# Nanobody variants against bacterial polyhydroxyalkanoic acid synthase

Target, polyhydroxyalkanoic acid synthase: MSNKITVTVPHNLGVETARKRLAERIEALQREYVDKVAQSEVIWSGDVATVRVAALGQTATAQMTVLPELVRIEVQLPWLLAKLSGALQGFISHNANDVLRIGAKKS

Starting nanobody, numbered sequentially along the chain: QVQLQESGGGLVQAGGSLRLSCAASGYPISILDGGWYRQAPGKEREFVAAIRDDGSTGYADSVKGRFTISRDNAKNTVYLQMNSLKPEDTAVYYCAALRYYGLYIPTYWGQGTQVTVSS

Structure prediction before any mutation:
Amino acid sequence: MSNKITVTVPHNLGVETARKRLAERIEALQREYVDKVAQSEVIWSGDVATVRVAALGQTATAQMTVLPELVRIEVQLPWLLAKLSGALQGFISHNANDVLRIGAKKS
Amino acid sequence: QVQLQESGGGLVQAGGSLRLSCAASGYPISILDGGWYRQAPGKEREFVAAIRDDGSTGYADSVKGRFTISRDNAKNTVYLQMNSLKPEDTAVYYCAALRYYGLYIPTYWGQGTQVTVSS
Repeated sequence: MSNKITVTVPHNLGVETARKRLAERIEALQREYVDKVAQSEVIWSGDVATVRVAALGQTATAQMTVLPELVRIEVQLPWLLAKLSGALQGFISHNANDVLRIGAKKS
Repeated sequence: QVQLQESGGGLVQAGGSLRLSCAASGYPISILDGGWYRQAPGKEREFVAAIRDDGSTGYADSVKGRFTISRDNAKNTVYLQMNSLKPEDTAVYYCAALRYYGLYIPTYWGQGTQVTVSS
């Protein structure tokens, strides 16, 4: 149960703008956090990014799908890292909402 | 400050058994996750087994059914029982202790103990 995370973030930016903002944020996060612990890889194929992070002999993967009004982020954690799922979900949700925010809209 | 000391490595014939021990000091092992990693020459260090503070265990596929991790909190020690050993199990085995603090996982390592499995 806790080894899979799904975060869905609505937006009204359109695919091109949302993708650009997400790509810039991912690059910044890699430099700030990931370069200090392990290897990471981000590969874009169209509007889908595949992210791999290797640490502690384990690999976590994520797939980020950018849609016109929605971004879906799906993470798979190996057993050893599954204890991180709650904190990681919060971290992902915060960063994605922060970068995709345009202004308040009635929910 | 957690300090870890491995013992129990050595030379063993294929099919044999060894039991590795990892004695911890400076912190109770009962509040940490304990683990074993190994590194063969020319390869990256790889995960072997871990035991969580709640007693649940996880294993690499290559050792499932042959290796058993356990813990004795009274002795502040983590064990790895290795049965049905194969030459490909030859490596330096490292004890690890992990503390989870949000996304921060300080990891403490022992010095390693050599396991050599001969045909």

All structures and outcomes here are computed predictions, not laboratory measurements.

## Variant 1: L103W

Would L103W strengthen the binder's grip on the target?

Prediction: No, it weakens the grip. In the binder's CDR3 loop, Leu103 rests against target helix residues Ala87, Leu88 and Phe91. Tryptophan loses Ala87, suggesting a poorer fit, although binder Leu98 gains contact with target Leu80.

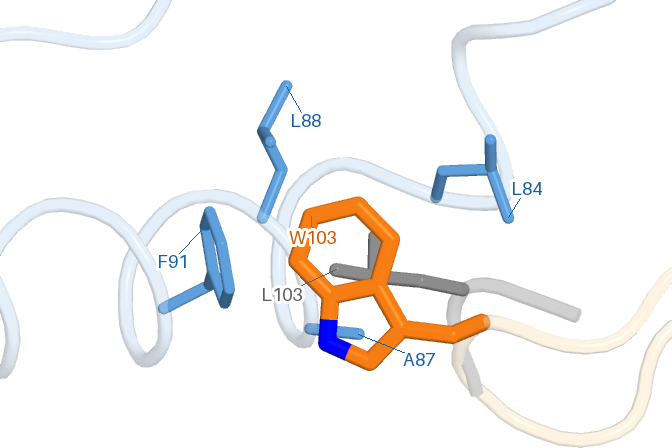
L103W, with the old side chain gray, the new one orange, and target Leu84, Ala87, Leu88 and Phe91 blue. In every panel, a dashed line is a polar contact in that particular model; a bond that most other predictions lack is treated as absent in the text.

## Variant 2: Y100T

Y100T would impair recognition of the target. True?

Prediction: Not true; recognition stays steady. CDR3 Tyr100 hydrogen-bonds to the target's Leu80 backbone and lies against Lys83 and Leu84. Threonine keeps only Lys83, so the hydrogen bond appears dispensable.

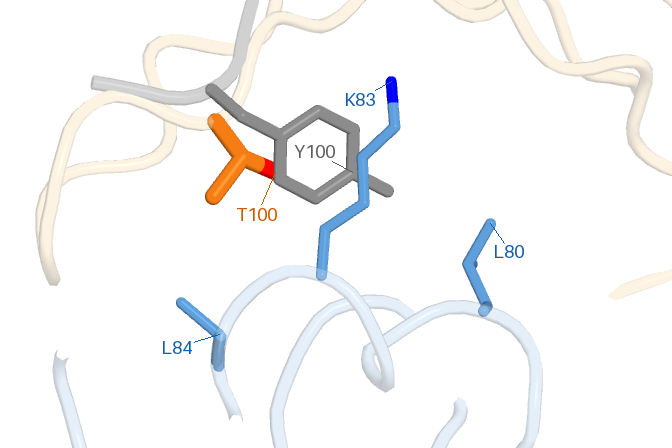
Y100T beside target Leu80, Lys83 and Leu84.

## Variant 3: D53E+T57I

Would ordering D53E+T57I give me a better binder?

Prediction: No, an equivalent one. In CDR2, lengthening Asp53 to glutamate preserves the charge but loses the salt bridge to target Lys83. Binder position 57 only grazes target Trp79 before and after.

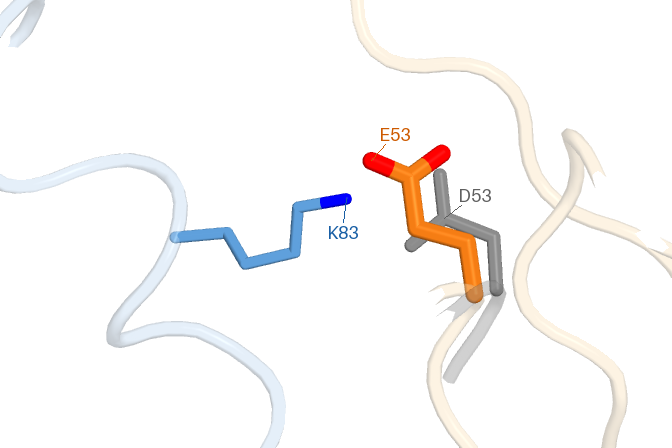
D53E beside target Lys83.

## Variant 4: Y100L

Would Y100L be preferred over the current lead, still the starting design?

Prediction: No, the lead binds better. Leucine removes the binder's aromatic ring beside target Lys83 and Leu84, but so does the tolerated threonine. This variant cannot be placed reliably on the target, leaving the cause open.

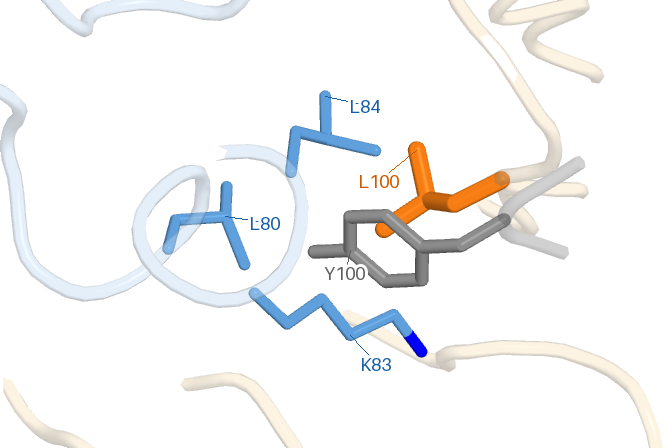
Y100L with target Leu80, Lys83 and Leu84.

## Variant 5: T107S

Would T107S tighten the binder's hold?

Prediction: No, it loosens it. Either residue at this CDR3 position only brushes target Leu56, but framework Phe47 loses contact with target Gln58. Threonine's branched side chain may help set the binder's shape.

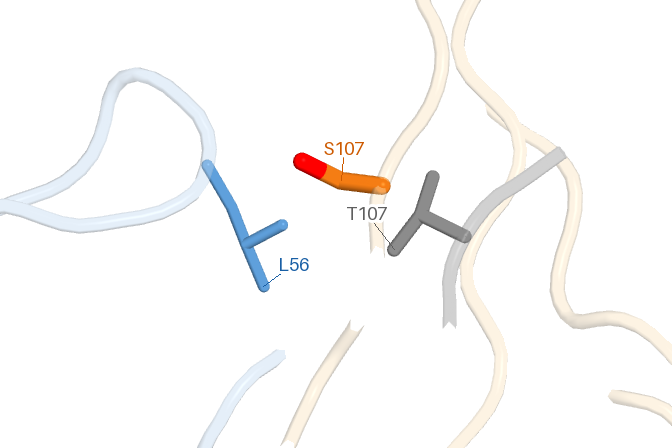
T107S near target Leu56.

## Variant 6: L98V+L103Y

L98V+L103Y would impair recognition. True?

Prediction: Not true; recognition holds about level. In CDR3, the shorter Val98 largely withdraws from target Leu56. Binder Tyr103 keeps target Phe91 and trades Ala87 and Leu88 for packing and a hydrogen bond with target Tyr33. Binder Tyr100 loses its backbone hydrogen bond to the target. Gains and losses may cancel.

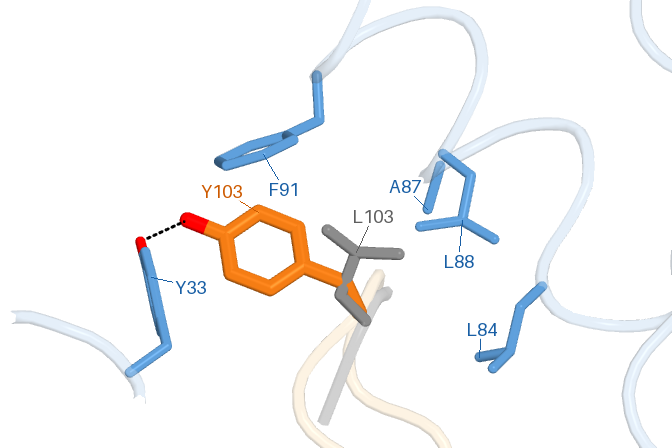
L103Y with target Tyr33, Leu84, Ala87, Leu88 and Phe91.

## Variant 7: L98I

Would ordering L98I give me a better binder than I have now?

Prediction: Yes, a better binder, and it becomes the current lead. Both side chains sit against Leu56 in a target loop. Isoleucine branches nearer the backbone and may fit this hydrophobic spot better, though the contacts alone do not explain the gain.

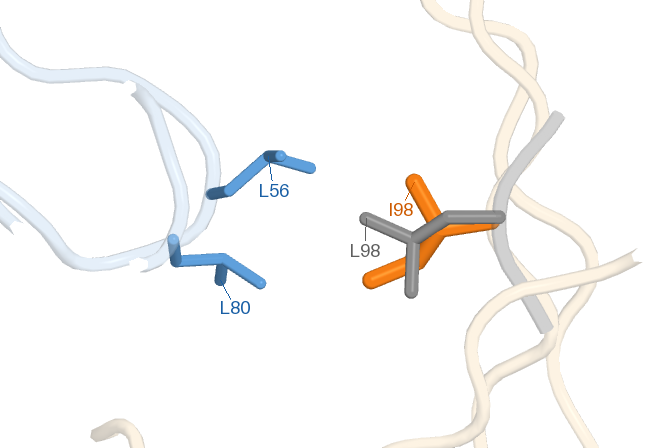
L98I beside target Leu56 and Leu80.

## Variant 8: R52S

Would R52S be preferred over the current lead for engaging the target?

Prediction: No, the lead binds better. CDR2 Arg52 lies against target Met1 and Trp79 and hydrogen-bonds to the Trp79 backbone. Serine exchanges these for a hydrogen bond to target Lys83, and is probably too short to cover the same surface.

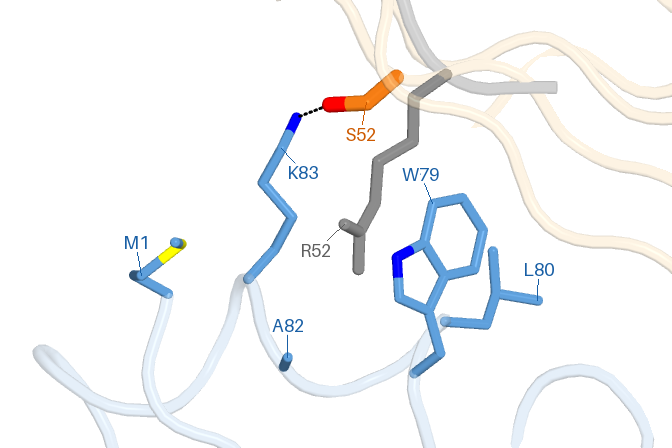
R52S with target Met1, Trp79 and Lys83.

## Variant 9: R52E

Would R52E strengthen the grip?

Prediction: No, it weakens it. Glutamate meets target Trp79 and Lys83 but loses Met1 and the backbone hydrogen bond. Its charge might seem suited to lysine, yet no salt bridge appears, and it cannot donate hydrogen bonds as arginine does.

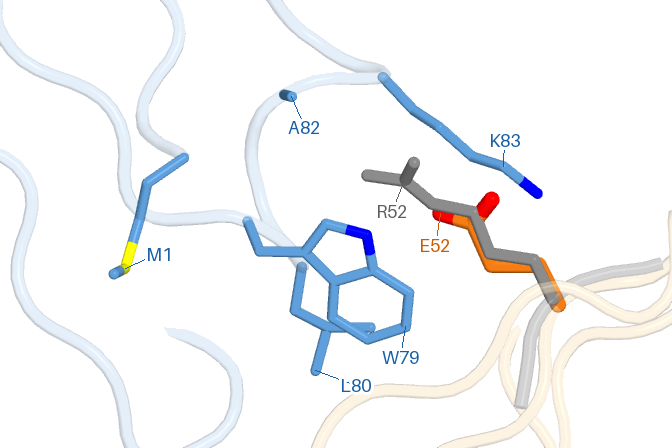
R52E with target Met1, Trp79 and Lys83.

## Variant 10: I98V

I98V would impair recognition. True?

Prediction: Not true; recognition is roughly unchanged. Valine still reaches target Leu56, although binder Arg52 loses target Met1 and binder Ile105 loses target Leu84. Sharing isoleucine's branching may be enough here. The lead keeps Ile98.

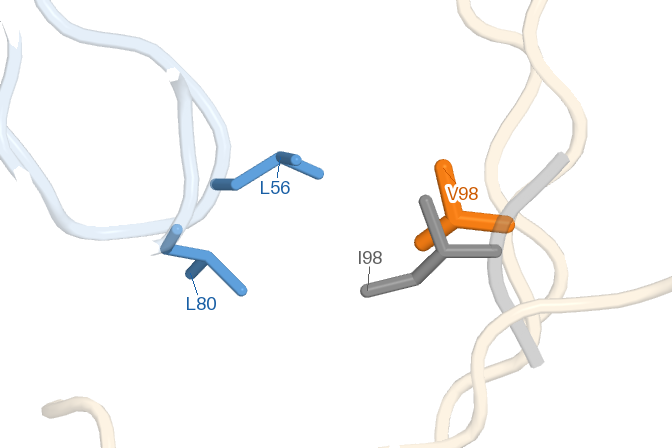
I98V beside target Leu56 and Leu80.

## Variant 11: T107Y

Would ordering T107Y get me a better binder?

Prediction: No, a far worse one. Binder Thr107 only skims target Leu56, and the tyrosine variant has no dependable modelled placement. The large ring may not fit here, but that is an inference.

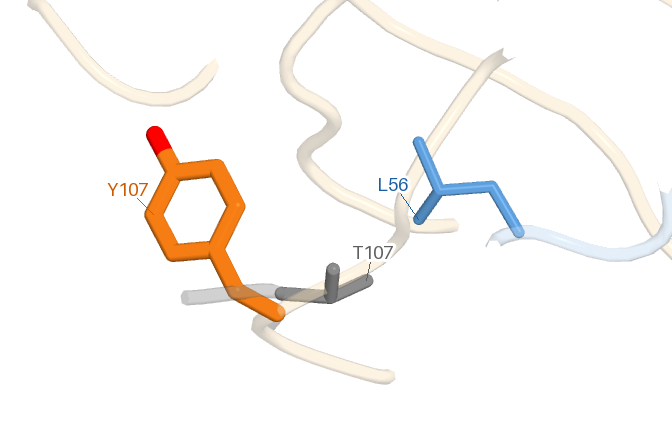
T107Y laid onto the earlier design's pose, near target Leu56.

## Variant 12: G34V+Y100F

Would G34V+Y100F be preferred over the current lead?

Prediction: Yes, it binds better, and both replacements carry forward. Binder Phe100 loses the hydrogen bond to target Leu80 but keeps its ring against Leu56, Lys83 and Leu84, a largely nonpolar setting. CDR1 position 34 has no consistent target contact either way, so valine might act within the nanobody. Neither replacement can be credited alone.

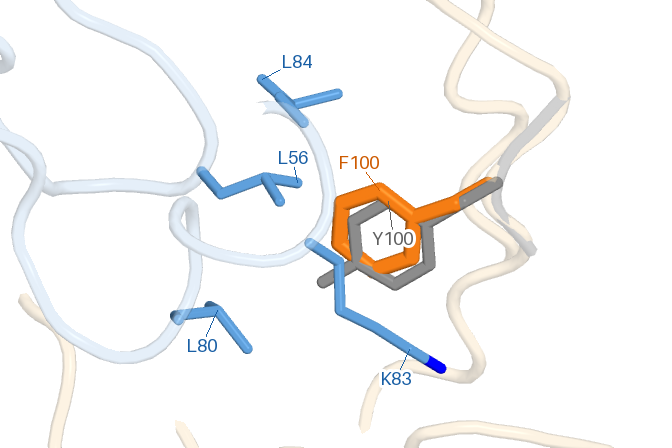
Y100F among target Leu56, Leu80, Lys83 and Leu84.

## Variant 13: T57F+L103F

Would T57F+L103F strengthen the binder's hold?

Prediction: No, the hold weakens. Binder position 57 stays at the fringe of target Trp79. Binder Phe103 retains target Ala87, Leu88 and Phe91 but loses Leu84, which leucine reaches in the current lead. A flat ring may suit this helix less well, though either replacement could be responsible.

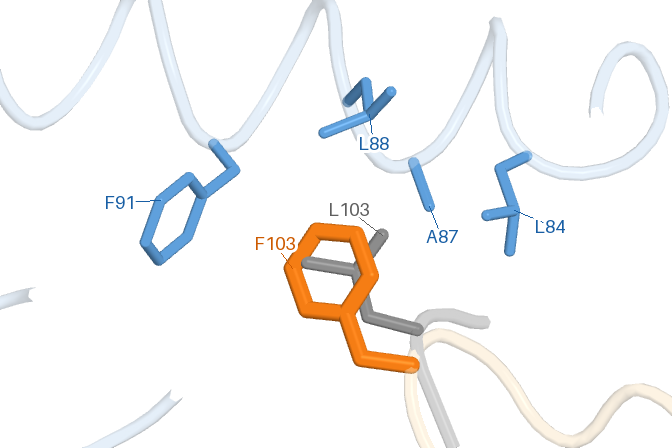
L103F beside target Leu84, Ala87, Leu88 and Phe91.

## Variant 14: L32Y

L32Y would impair recognition. True?

Prediction: Not true; recognition improves, and Tyr32 joins the current lead. Neither residue at this CDR1 position touches the target consistently, so contacts do not explain the result. Tyrosine may support the binding loops indirectly.

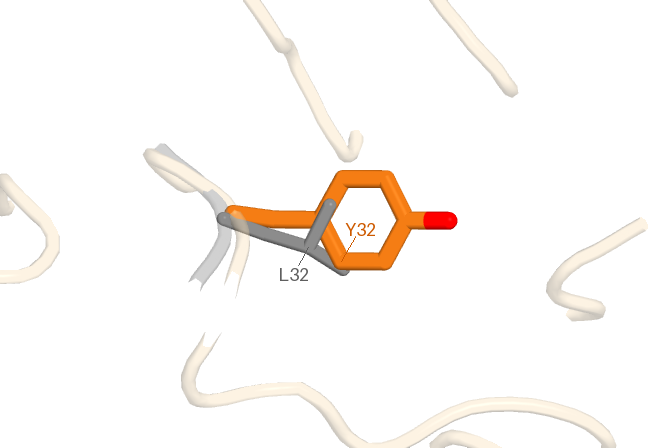
L32Y, with no target residue close enough to draw.

## Variant 15: T57A

Would ordering T57A improve on the binder I have now?

Prediction: No, it gives an equivalent binder. Alanine, like threonine, hardly meets target Trp79. Binder Arg52 no longer sits close to the similarly charged target Lys83, but this brings no evident benefit.

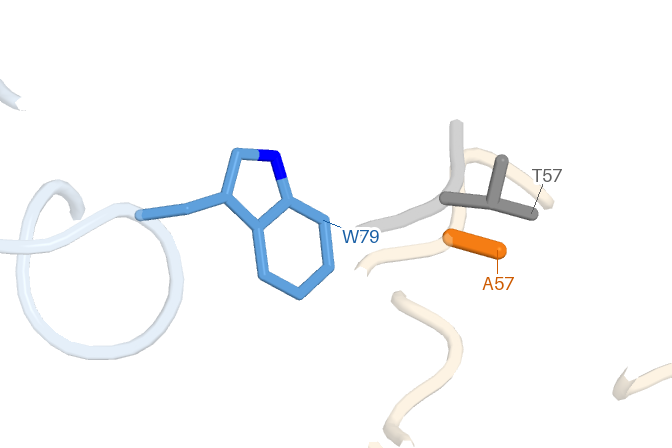
T57A near target Trp79.

## Variant 16: R52Y+G102Y

Would R52Y+G102Y be favored over the current lead?

Prediction: No, the lead binds far better. Binder Tyr52 preserves the hydrogen bond to the target's Trp79 backbone and the packing with Trp79 and Lys83. In CDR3, Gly102 grazes target Leu84 and Ala87, whereas tyrosine settles against Ala87. These contacts do not explain the large loss. Removing glycine might strain the loop, but neither replacement is tested alone.

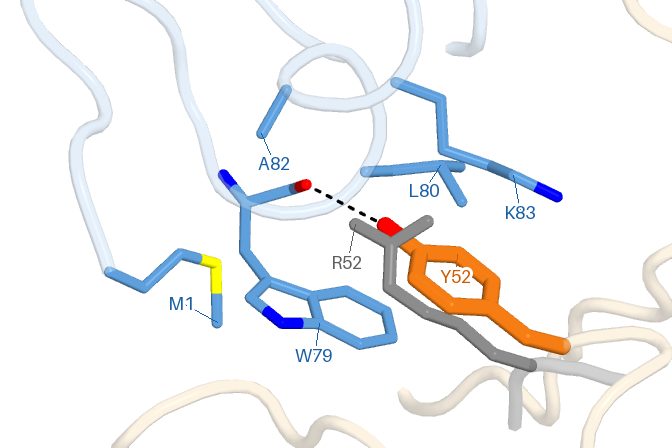
R52Y with target Trp79, Leu80, Ala82 and Lys83.

## Variant 17: R52E+G102A

Would R52E+G102A tighten the grip?

Prediction: No, it loosens it. Binder Glu52 still lies against target Trp79 but loses the backbone hydrogen bond and the Lys83 contact. Binder Ala102, like glycine, only brushes target Leu84 and Ala87. R52E alone is unfavorable in an earlier lead, so alanine need not be at fault.

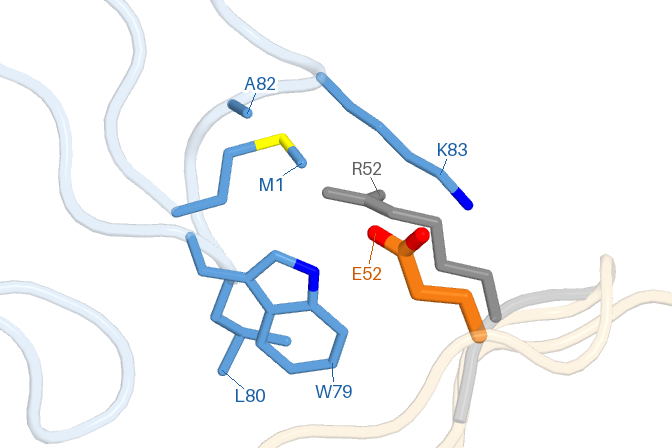
R52E with target Trp79, Leu80, Ala82 and Lys83.

## Variant 18: T107V

T107V would impair recognition. True?

Prediction: Not true; recognition stays steady. Binder Thr107 rests against target Leu56 in this lead. Valine touches it more lightly, while binder Leu103 gains target Leu84. Given the serine and tyrosine results, a compact, branched shape seems to matter more than a hydroxyl.

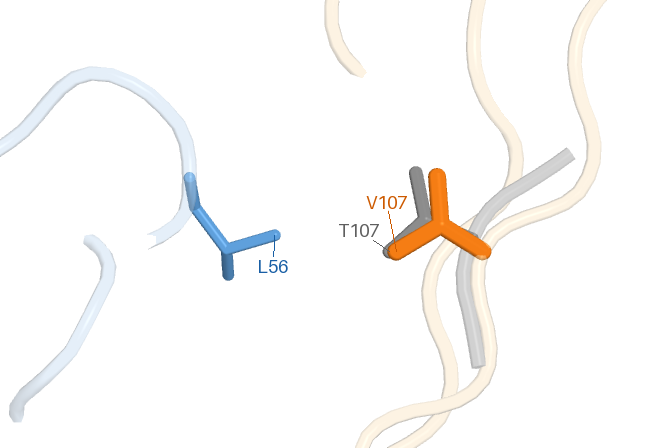
T107V beside target Leu56.

## Variant 19: G58N

Would ordering G58N give me a better binder?

Prediction: No, a comparable one. In CDR2, asparagine lies against target Trp79, which glycine scarcely reaches. Binder Ile98 gains target Leu80, but binder Phe47 loses it, and binder Phe100 and Ile105 both lose target Leu56. Contact seems to be redistributed without a net gain.

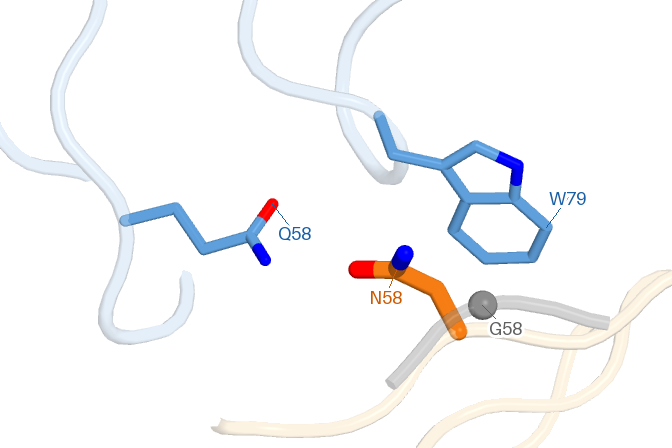
G58N with target Gln58 and Trp79.

## The best design

The best design is variant 14, carrying L32Y+G34V+L98I+Y100F. It is predicted to bind far better than the start, with moderate confidence in its modelled interface.

Final sequence: QVQLQESGGGLVQAGGSLRLSCAASGYPISIYDVGWYRQAPGKEREFVAAIRDDGSTGYADSVKGRFTISRDNAKNTVYLQMNSLKPEDTAVYYCAAIRFYGLYIPTYWGQGTQVTVSS

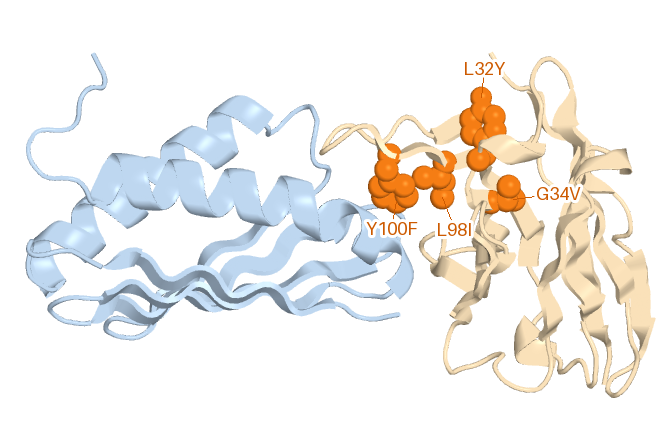
The final complex, with the target pale blue, the binder pale orange, and side chains that differ from the start as orange spheres.

## What this target wants from a binder

The predictions favor a hydrophobic CDR3 covering the target's Leu56 and the helical surface from Lys83 to Phe91. On the binder, that means branched Ile98, Phe100, Leu103, Ile105, and compact threonine or valine at 107. Val34, tested only alongside Phe100, and Tyr32 are favored despite having no consistent target contact.

Binder Arg52 offers the reach and hydrogen-bond donor that appear to suit target Trp79, while binder Asp33 and Asp53 form salt bridges with target Lys83. Binder Tyr37, Phe47 and Ala50 add contacts around target Leu56, Gln58, Trp79 and Leu80, though alternatives there are untested.

The predictions disfavor serine or glutamate at binder position 52, leucine at 100, tryptophan at 103, and serine or especially tyrosine at 107. They also disfavor T57F+L103F and, strongly, R52Y+G102Y. Where the binder already meets the target, they tend to favor small adjustments of shape over added bulk.